# Substitutions in a minibinder against an Hsp20/alpha crystallin family protein

The starting design is a 64-residue helical minibinder that lays its first two helices against the strands of an Hsp20/alpha crystallin family protein.

Target sequence: MTTKEIPRPEWNSFFDAFSRQHEGWLATLEVFAPDLGAQEEARELPLEGVSIASGNNAPAAIAINLGKDPKDHVTHTVTEPEHVWLEQTPEGANAALEIESANETKTLLRFRSALPSEMVDGVVAD

Starting binder: SRRRYGEPMTEEERKIFLSLMVELFKERDKGDEKTKEIIREIIALVINEEFDEAQRRLRELRAQ

Backbone model:
């Protein structure tokens, strides 16, 4: 596993590519807040996208959309995002995305399956 | 590499995951750059559900 920070000037292009690459991947969304501990906002829903929820000259928020069914859909907005971290497997697959907010809240989007390299390898029961 | 397909986390494992992440974020926020790098590696282990190794490395870091 490796961890790298995505520089703020690259967020827009990174999120566009990230969303296309991982569309439909099952993801779990967890929020960690100093006073409340950990909260699970979504569990194993297909990723629809991650984007800048911008108004003006600078990104004001990051929006995370999970779920393909309108009746089973989660939109989570990270306000005042300061840092974006990407977690990768040794094979270079993206396993999770972490967003740190100015108020010390941390949002973690993690994939159920980082990279299924082989479906018949005997790891998945037939 | 496809552990996620086999089983979702048990309720006990989920509690361990969340507890570890809270601790690791706190330690990362207050540590120096070398400590932050080590904590990020441990966070990556937790994200990949390698809880035993993550706990071992956290114990090693704290014993220094």
């Amino acid at each position: 596993m490796t961890t790298k920070e995505i520089p703020r000037p690259e967020w827009n292009s990174f999120f566009d590519a990230f969303s296309r690459q991982h569309e439909g991947w099952l993801a779990t969304l967890e929020v960690f807040a100093p006073d409340l501990g950990a909260q699970e906002e979504a569990r194993e829903l297909p990723l629809e996208g991650v984007s800048i929820a911008s108004g003006n000259n600078a990104p004001a928020a990051i929006a995370i959309n999970l779920g393909k069914d309108p009746k089973d859909h989660v939109t989570h907005t990270v306000t005042e995002p300061e840092h974006v971290w990407l977690e990768q497997t040794p094979e270079g697959a993206n396993a999770a995305l972490e967003i740190e907010s100015a108020n010390e809240t941390k949002t973690l989007l993690r994939f159920r399956s980082a990279l299924p390299s082989e479906m018949v390898d005997g790891v998945v029961a037939d | 590499s496809r552990r996620r397909y086999g089983e979702p986390m048990t309720e006990e494992e989920r509690k361990i995951f969340l507890s570890l992440m809270v601790e690791l974020f706190k330690e990362r926020d207050k540590g120096d750059e070398k400590t932050k790098e080590i904590i990020r590696e441990i966070i990556a282990l937790v994200i990949n559900e390698e809880f035993d190794e993550a706990q071992r490395r956290l114990r090693e870091l704290r014993a220094q």

Helix 1 sets Phe17, Leu18, Met21 and Phe25 on a patch around target Phe32 and Leu108. Further along, binder Arg28 forms salt bridges with target Glu98 and Glu100, and binder Asp29 with target Lys106. From helix 2, Ile47 rests on target Glu87, Ala96 and Leu108.

Every structure, gain, loss and tie here is a computational estimate, not a measurement. Each trial modifies the template, meaning the best binder so far, and its substitutions carry forward only if they improve on it.

## Trial 1: E41K and R57L

Binder Glu41 (helix 2) and Arg57 (helix 3) have no lasting target contacts. The variant's modelled engagement likely remains steady. It adopts a different pose, but neither new side chain engages the target, which may explain the tolerance.

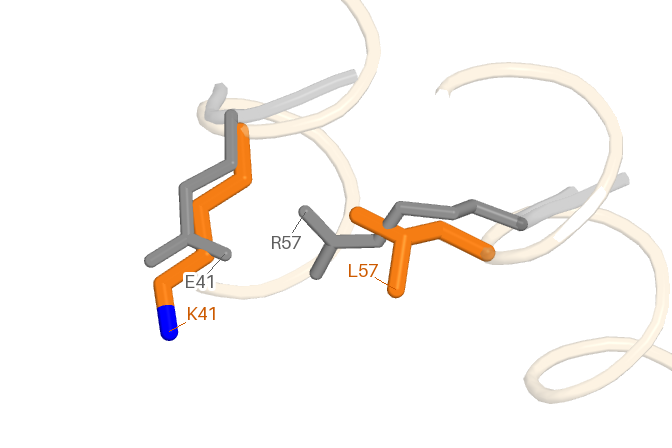
E41K and R57L, with old side chains gray and new ones orange; target residues, otherwise blue, are too distant to appear. Only one of the repeated predictions is pictured each time, with dashes for its possible hydrogen bonds; only those that persist from model to model count as bonds in the text.

## Trial 2: R2Q and R28K

Arg2, in the binder's N-terminal loop, grazes target Met119, while Arg28 bridges target Glu98 and Glu100. The pair is predicted to weaken binding sharply. The binder sits differently, and neither replacement holds a contact. Lysine keeps the charge but may be unable to span two carboxylates as arginine does.

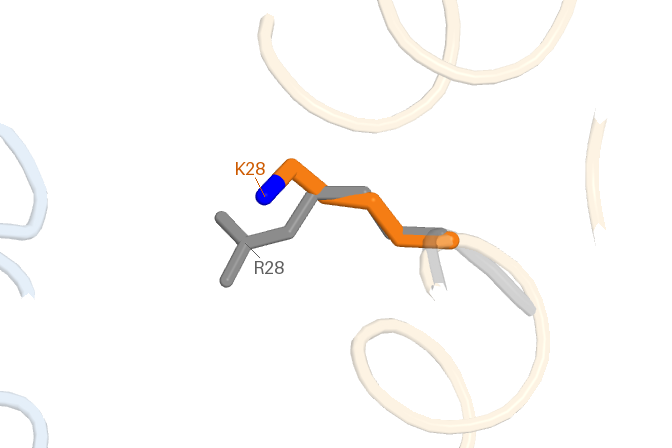
R28K, with the old binder overlaid on the new pose and no target residue near enough to draw.

## Trial 3: R4N and Y5G

Binder loop residues Arg4 and Tyr5 brush the target around Arg112 and Ser113. This variant is expected to bind far more weakly than the template. No reliable pose emerges. Glycine may loosen the loop, though such light contacts hardly explain the loss.

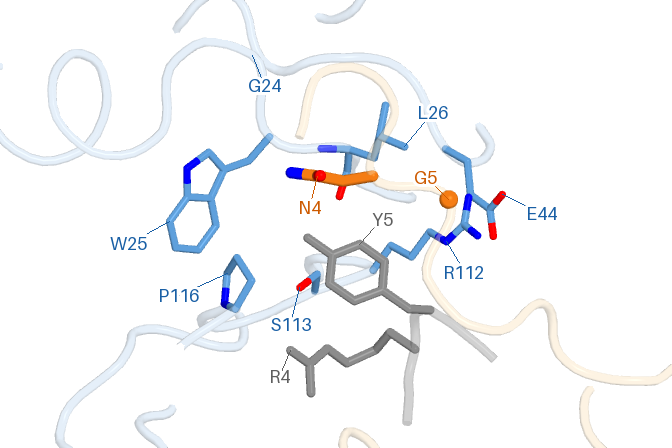
R4N and Y5G overlaid on the earlier pose, near target Arg112, Ser113 and Pro116.

## Trial 4: K26R and E41K

Neither Lys26 in binder helix 1 nor Glu41 in helix 2 holds on to the target. Against the template, the pair likely loses heavily on predicted binding. The pose changes, with Arg26 just reaching target Met1. E41K was tolerated in trial 1, so suspicion falls on K26R, but the contacts offer no mechanism.

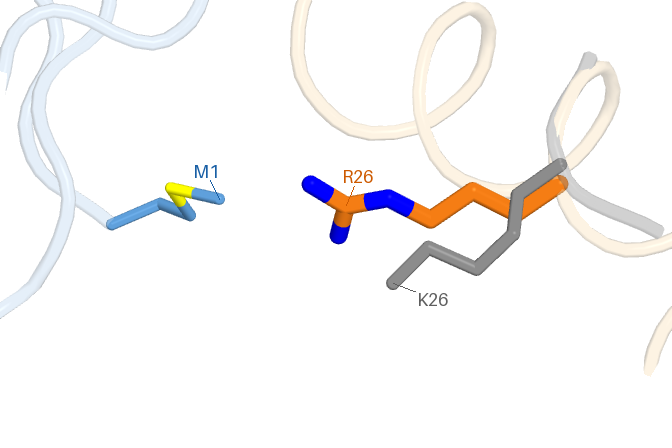
K26R beside target Met1, with the old binder overlaid on the new pose.

## Trial 5: F25R and A44E

Binder Phe25 lies against target Phe32, Glu98 and Lys106, and Ala44 in helix 2 against target Met1. The predicted verdict is a severely impaired binder. It cannot be placed with confidence. Putting charges at two nonpolar packing sites is plausibly costly, though their shares cannot be separated.

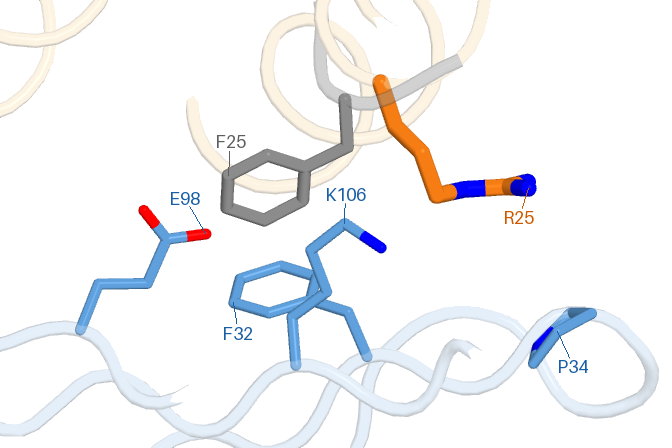
F25R overlaid on the earlier pose, near target Phe32, Glu98 and Lys106.

## Trial 6: R4D and M21Y

Binder Arg4 skims the target's Arg112 loop, and Met21 rests on target Phe32. Modelled engagement likely fades. Asp4 makes no stable contact, while Tyr21 meets target Phe32 and Leu108 and hydrogen-bonds to Glu98. The pose shifts and binder Phe25 loses its packing on that glutamate, so the rigid ring may be crowding its neighbor.

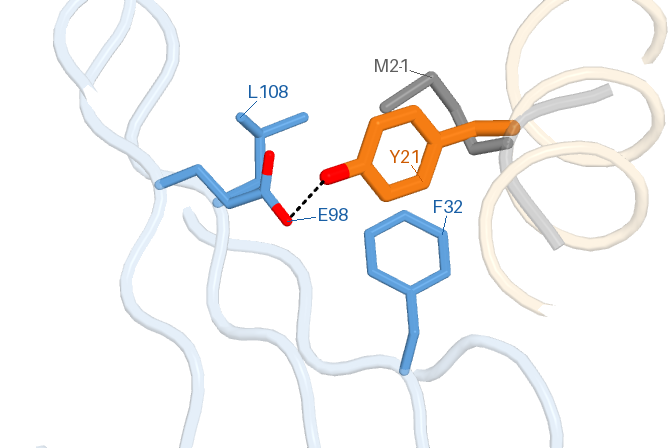
M21Y among target Phe32, Glu98 and Leu108.

## Trial 7: R2K and F17D

Binder Arg2 lightly touches target Met119, and Phe17 covers target Glu30, Leu108 and Arg110. The pair is predicted to strengthen binding greatly, and the template now carries both. Lys2 grazes target Asp121. Asp17 forms a salt bridge with target Arg110 but sits near the like-charged Glu30. That mixed exchange does not clearly explain the gain, and neither substitution can take sole credit.

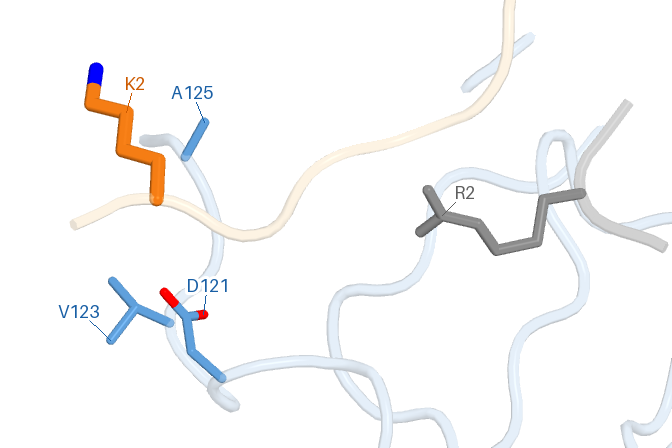
R2K near target Asp121, Val123 and Ala125, with the old binder overlaid on the new pose.

## Trial 8: E7D and R14L

Binder loop residue Glu7 brushes target Arg112. Arg14 in helix 1 pairs with target Glu40 and lies against Arg43 despite their like charges. The variant is predicted to show weaker binding than the template. Asp7 loses touch, and Leu14 only skims target Arg43 and Arg110. The pose shifts and binder Asp17 loses its salt bridge, perhaps because leucine suits this charged patch poorly.

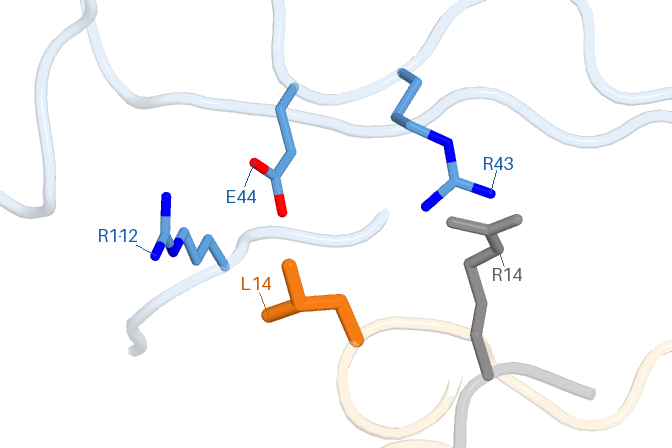
R14L near target Arg43, Glu44 and Arg112, with the old binder overlaid on the new pose.

## Trial 9: M9F and F25R

Met9 in the binder loop just reaches target Arg110, while Phe25 occupies the site beside target Phe32. On computed binding, the pair likely loses to the template by a wide margin. In a different pose, Phe9 has no lasting partner and Arg25 meets target Met119, Val120 and Asp121. Both F25R variants fare badly, suggesting that the phenyl ring anchors the helix.

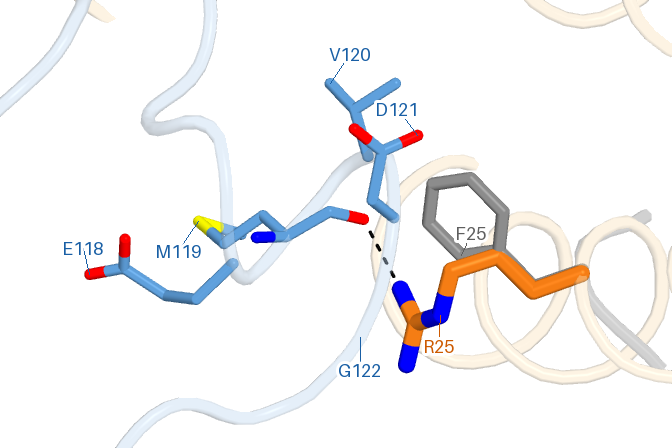
F25R near target Met119, Val120 and Asp121, with the old binder overlaid on the new pose.

## Trial 10: E11Y and A44S

Glu11 in binder helix 1 forms a salt bridge with target Arg43, and Ala44 touches target Met1. The computed verdict is an impaired binder. Tyr11 finds no partner, while Ser44 hydrogen-bonds to target Glu87 in a shifted pose. That bond may not repay the lost bridge and the binder loop's lost hold on target Arg112.

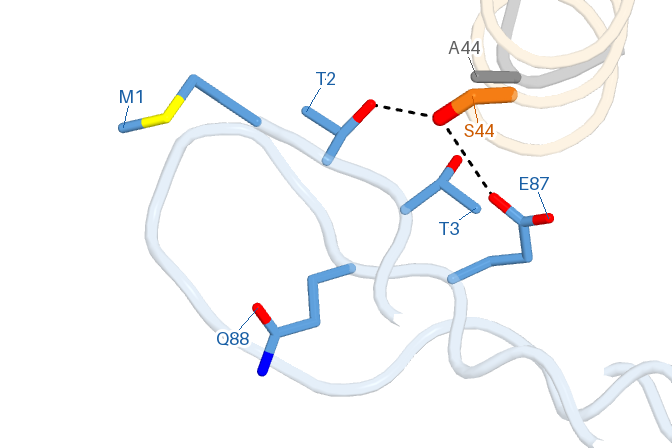
A44S near target Met1, Glu87 and Gln88.

## Trial 11: R3V and I47E

Binder loop residue Arg3 grazes target Gly24 and Trp25, and Ile47 sits on target Glu87 and Ala96. Engagement is expected to fall steeply. No dependable pose is found. Glutamate at position 47 would replace hydrophobic packing with a negative charge beside target Glu87, a plausible cause.

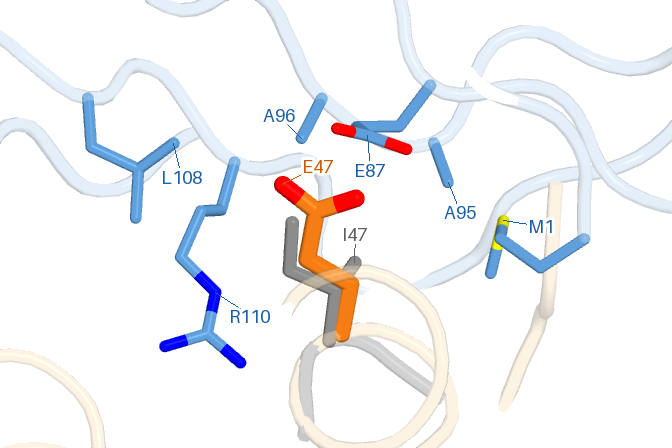
I47E overlaid on the earlier pose, near target Glu87, Ala96 and Leu108.

## Trial 12: S1A and I47Y

The binder's terminal Ser1 has no regular partner, whereas Ile47 contacts target Glu87 and Ala96. These substitutions are predicted to weaken binding greatly. Ala1 stays free, and Tyr47 adds contacts with target Met1 and Leu108. However, the pose shifts and binder Glu11 and Arg14 lose their salt bridges, suggesting that the ring is too bulky.

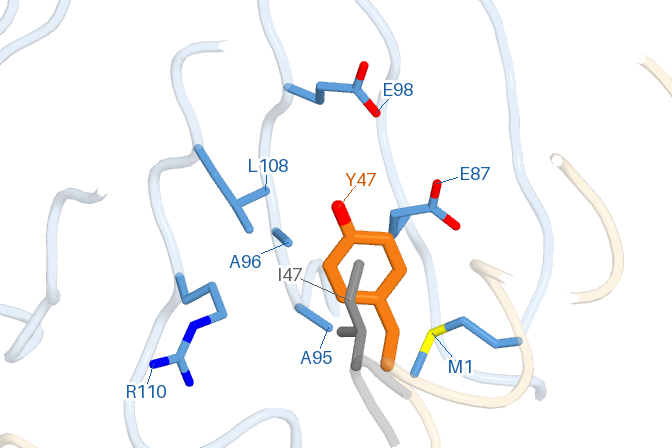
I47Y among target Met1, Glu87, Ala96 and Leu108.

## Trial 13: E11Y and D29N

Binder Glu11 pairs with target Arg43, and Asp29 with target Lys106, close to the acidic Glu100 and Glu104. The variant is expected to bind far more weakly than the template. The pose shifts, Tyr11 is unengaged, and Asn29 touches target Glu104 and hydrogen-bonds to Lys106. Losing both salt bridges probably outweighs any relief from repulsion.

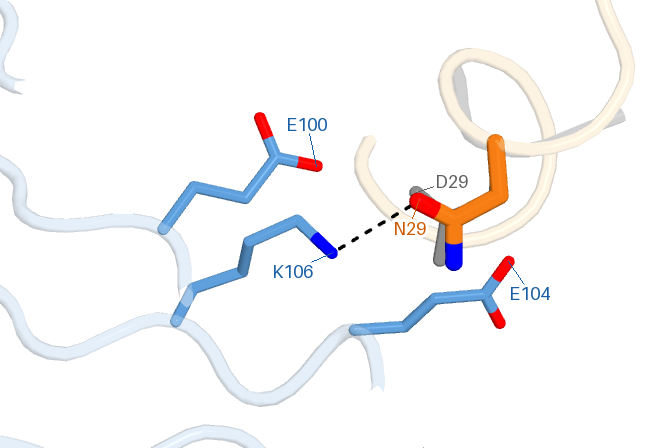
D29N beside target Glu100, Glu104 and Lys106.

## Trial 14: R14Y and V22A

On binder helix 1, Arg14 contacts target Glu40 and Arg43, and Val22 contacts target Phe32, Gly37 and Ala38. Against the template, the pair likely ties on predicted binding. Tyr14 lies on target Arg43 and hydrogen-bonds to Glu44, while Ala22 keeps only target Phe32. New backbone hydrogen bonds to the target's Arg112 loop may offset the losses.

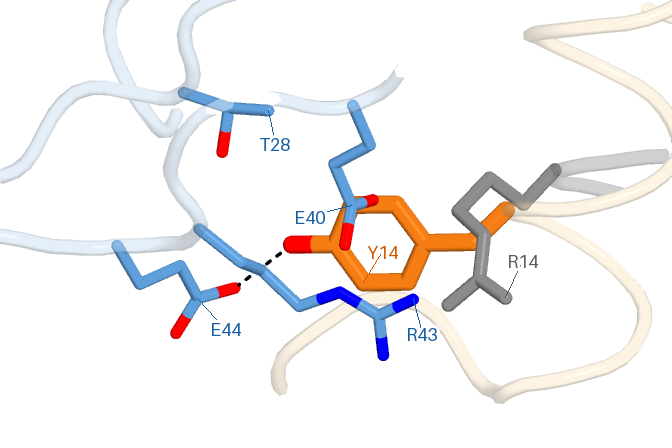
R14Y near target Glu40, Arg43 and Glu44.

## Trial 15: D17F and I39A

Binder Asp17 bridges to target Arg110 near Glu30, while Ile39 in helix 2 has no persistent target contact. The predicted verdict is an improved binder, and both substitutions enter the template. The restored Phe17 covers target Leu108 and Arg110, and Ala39 stays off the interface. Regained packing and less repulsion may help, although I39A could also contribute. The result cautions against crediting Asp17 for trial 7.

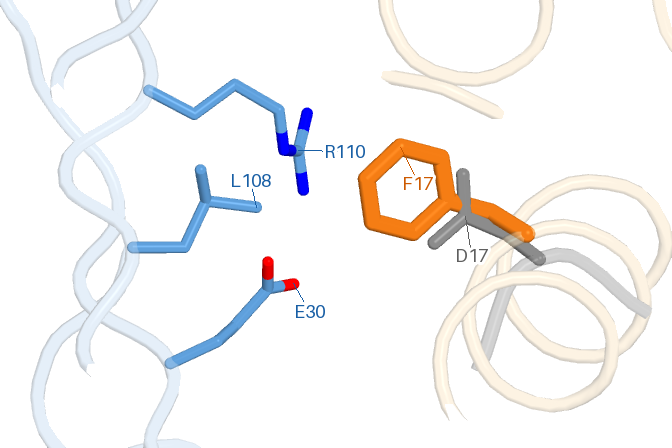
D17F beside target Glu30, Leu108 and Arg110.

## Trial 16: G6Y and L18E

The backbone of binder loop residue Gly6 hydrogen-bonds to target Arg112, and Leu18 rests on target Glu30, Phe32 and Ala38. Modelled engagement likely holds steady. Tyr6 leans on target Ser113, while Glu18 retains some packing despite nearby target Glu30 and Glu40. The substitutions may be individually mild, or they may cancel.

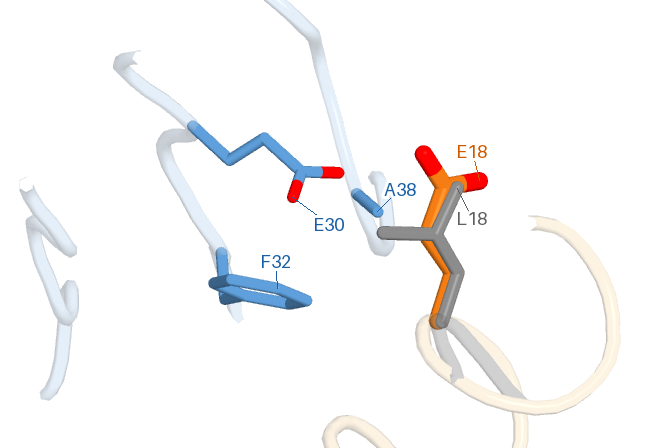
L18E against target Glu30, Phe32 and Ala38.

## Trial 17: R4Y and F25W

Binder Arg4 now brushes target Val123, and Phe25 still meets target Phe32, Glu98 and Lys106. The pair is predicted to weaken binding severely. Tyr4 is unengaged, while Trp25 keeps the old partners and adds a hydrogen bond to target Glu98. Binder Arg14 and Val22 lose some packing, so the larger ring may disturb helix 1, though R4Y could share the blame.

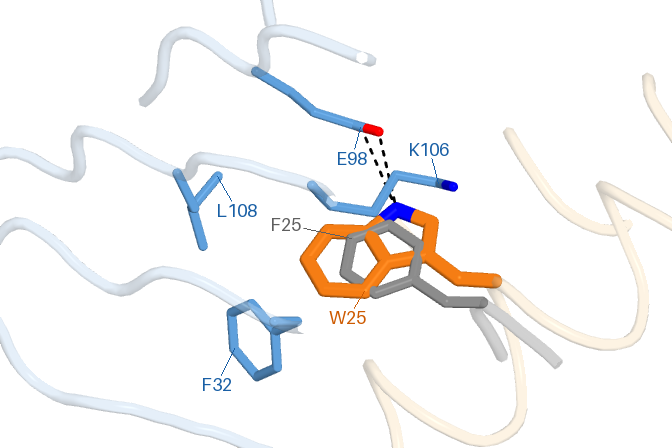
F25W among target Phe32, Glu98, Lys106 and Leu108.

## Trial 18: R3F and R4W

Both binder loop arginines only graze target Val123. The variant is expected to bind on par with the template. Phe3 keeps that faint contact and Trp4 settles on target Arg112, peripheral packing that apparently adds little.

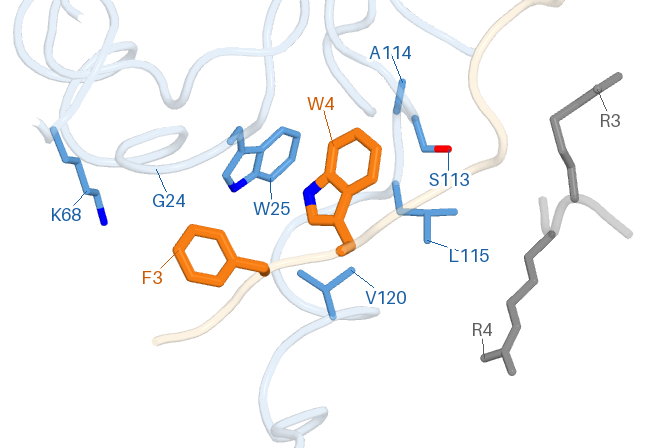
R3F and R4W near target Trp25, Ser113 and Leu115, with the old binder overlaid on the new pose.

## Trial 19: R3I and R14E

Binder Arg3 skims target Val123. Arg14 bridges target Glu30 and Glu40 but sits near the positive Arg43 and Arg110. The pair likely ties with the template on computed binding. Ile3 brushes target Gly24, and Glu14 pairs with target Arg43 as binder Glu11 loses that bridge. This patch carries both charges, which may let it accept either.

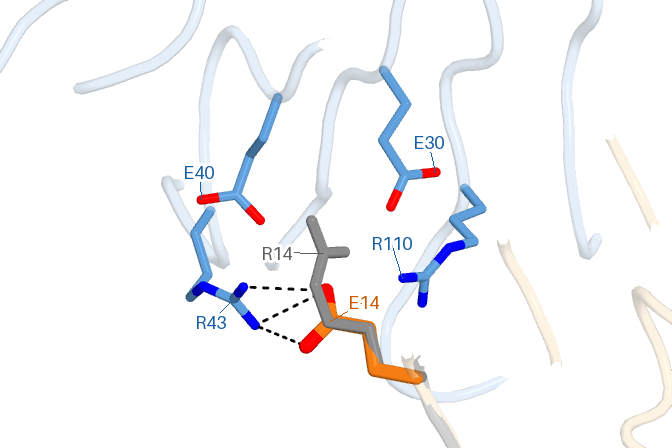
R14E among target Glu30, Glu40, Arg43 and Arg110.

## The final design and what this target wants

The best design is the trial 15 variant, which differs from the start by R2K and I39A. It is predicted to bind far better than the start, with a confidently modelled interface. Neither changed residue holds a firm target contact, so direct contacts do not explain the advantage.

Final binder: SKRRYGEPMTEEERKIFLSLMVELFKERDKGDEKTKEIAREIIALVINEEFDEAQRRLRELRAQ

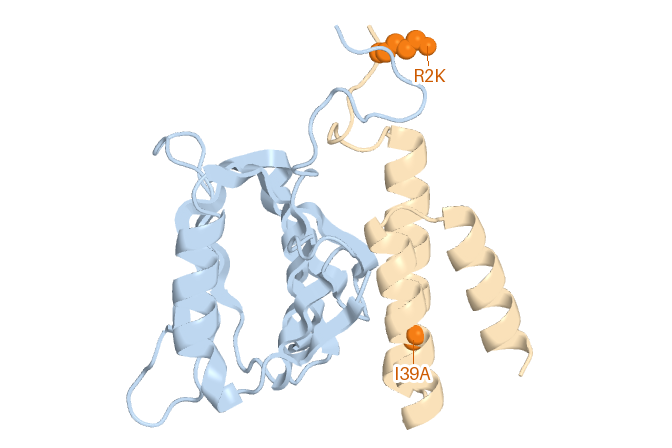
The final complex, with the target pale blue, the binder pale orange, and R2K and I39A as orange spheres.

The predictions favor a hydrophobic face on binder helix 1, built from Phe17, Met21 and Phe25, over target Phe32 and Leu108, with a medium-sized aliphatic Ile47 beside target Ala96. Around that core they favor complementary charges: binder Glu11 for target Arg43, binder Arg28 for target Glu98 and Glu100, and binder Asp29 for target Lys106. The best design also keeps a small Ala44 against target Met1, and its loop residues Gly6 and Pro8 against target Arg112.

Binder position 14 appears to accept arginine, tyrosine or glutamate, and positions 17, 18 and 22 show some latitude. The predictions disfavor larger rings at 21, 25 and 47, charges at 25 and 47, and lysine at 28. They also disfavor gaining a hydrogen bond at the expense of existing packing or salt bridges. Since the substitutions come in pairs, each single-position preference remains an inference.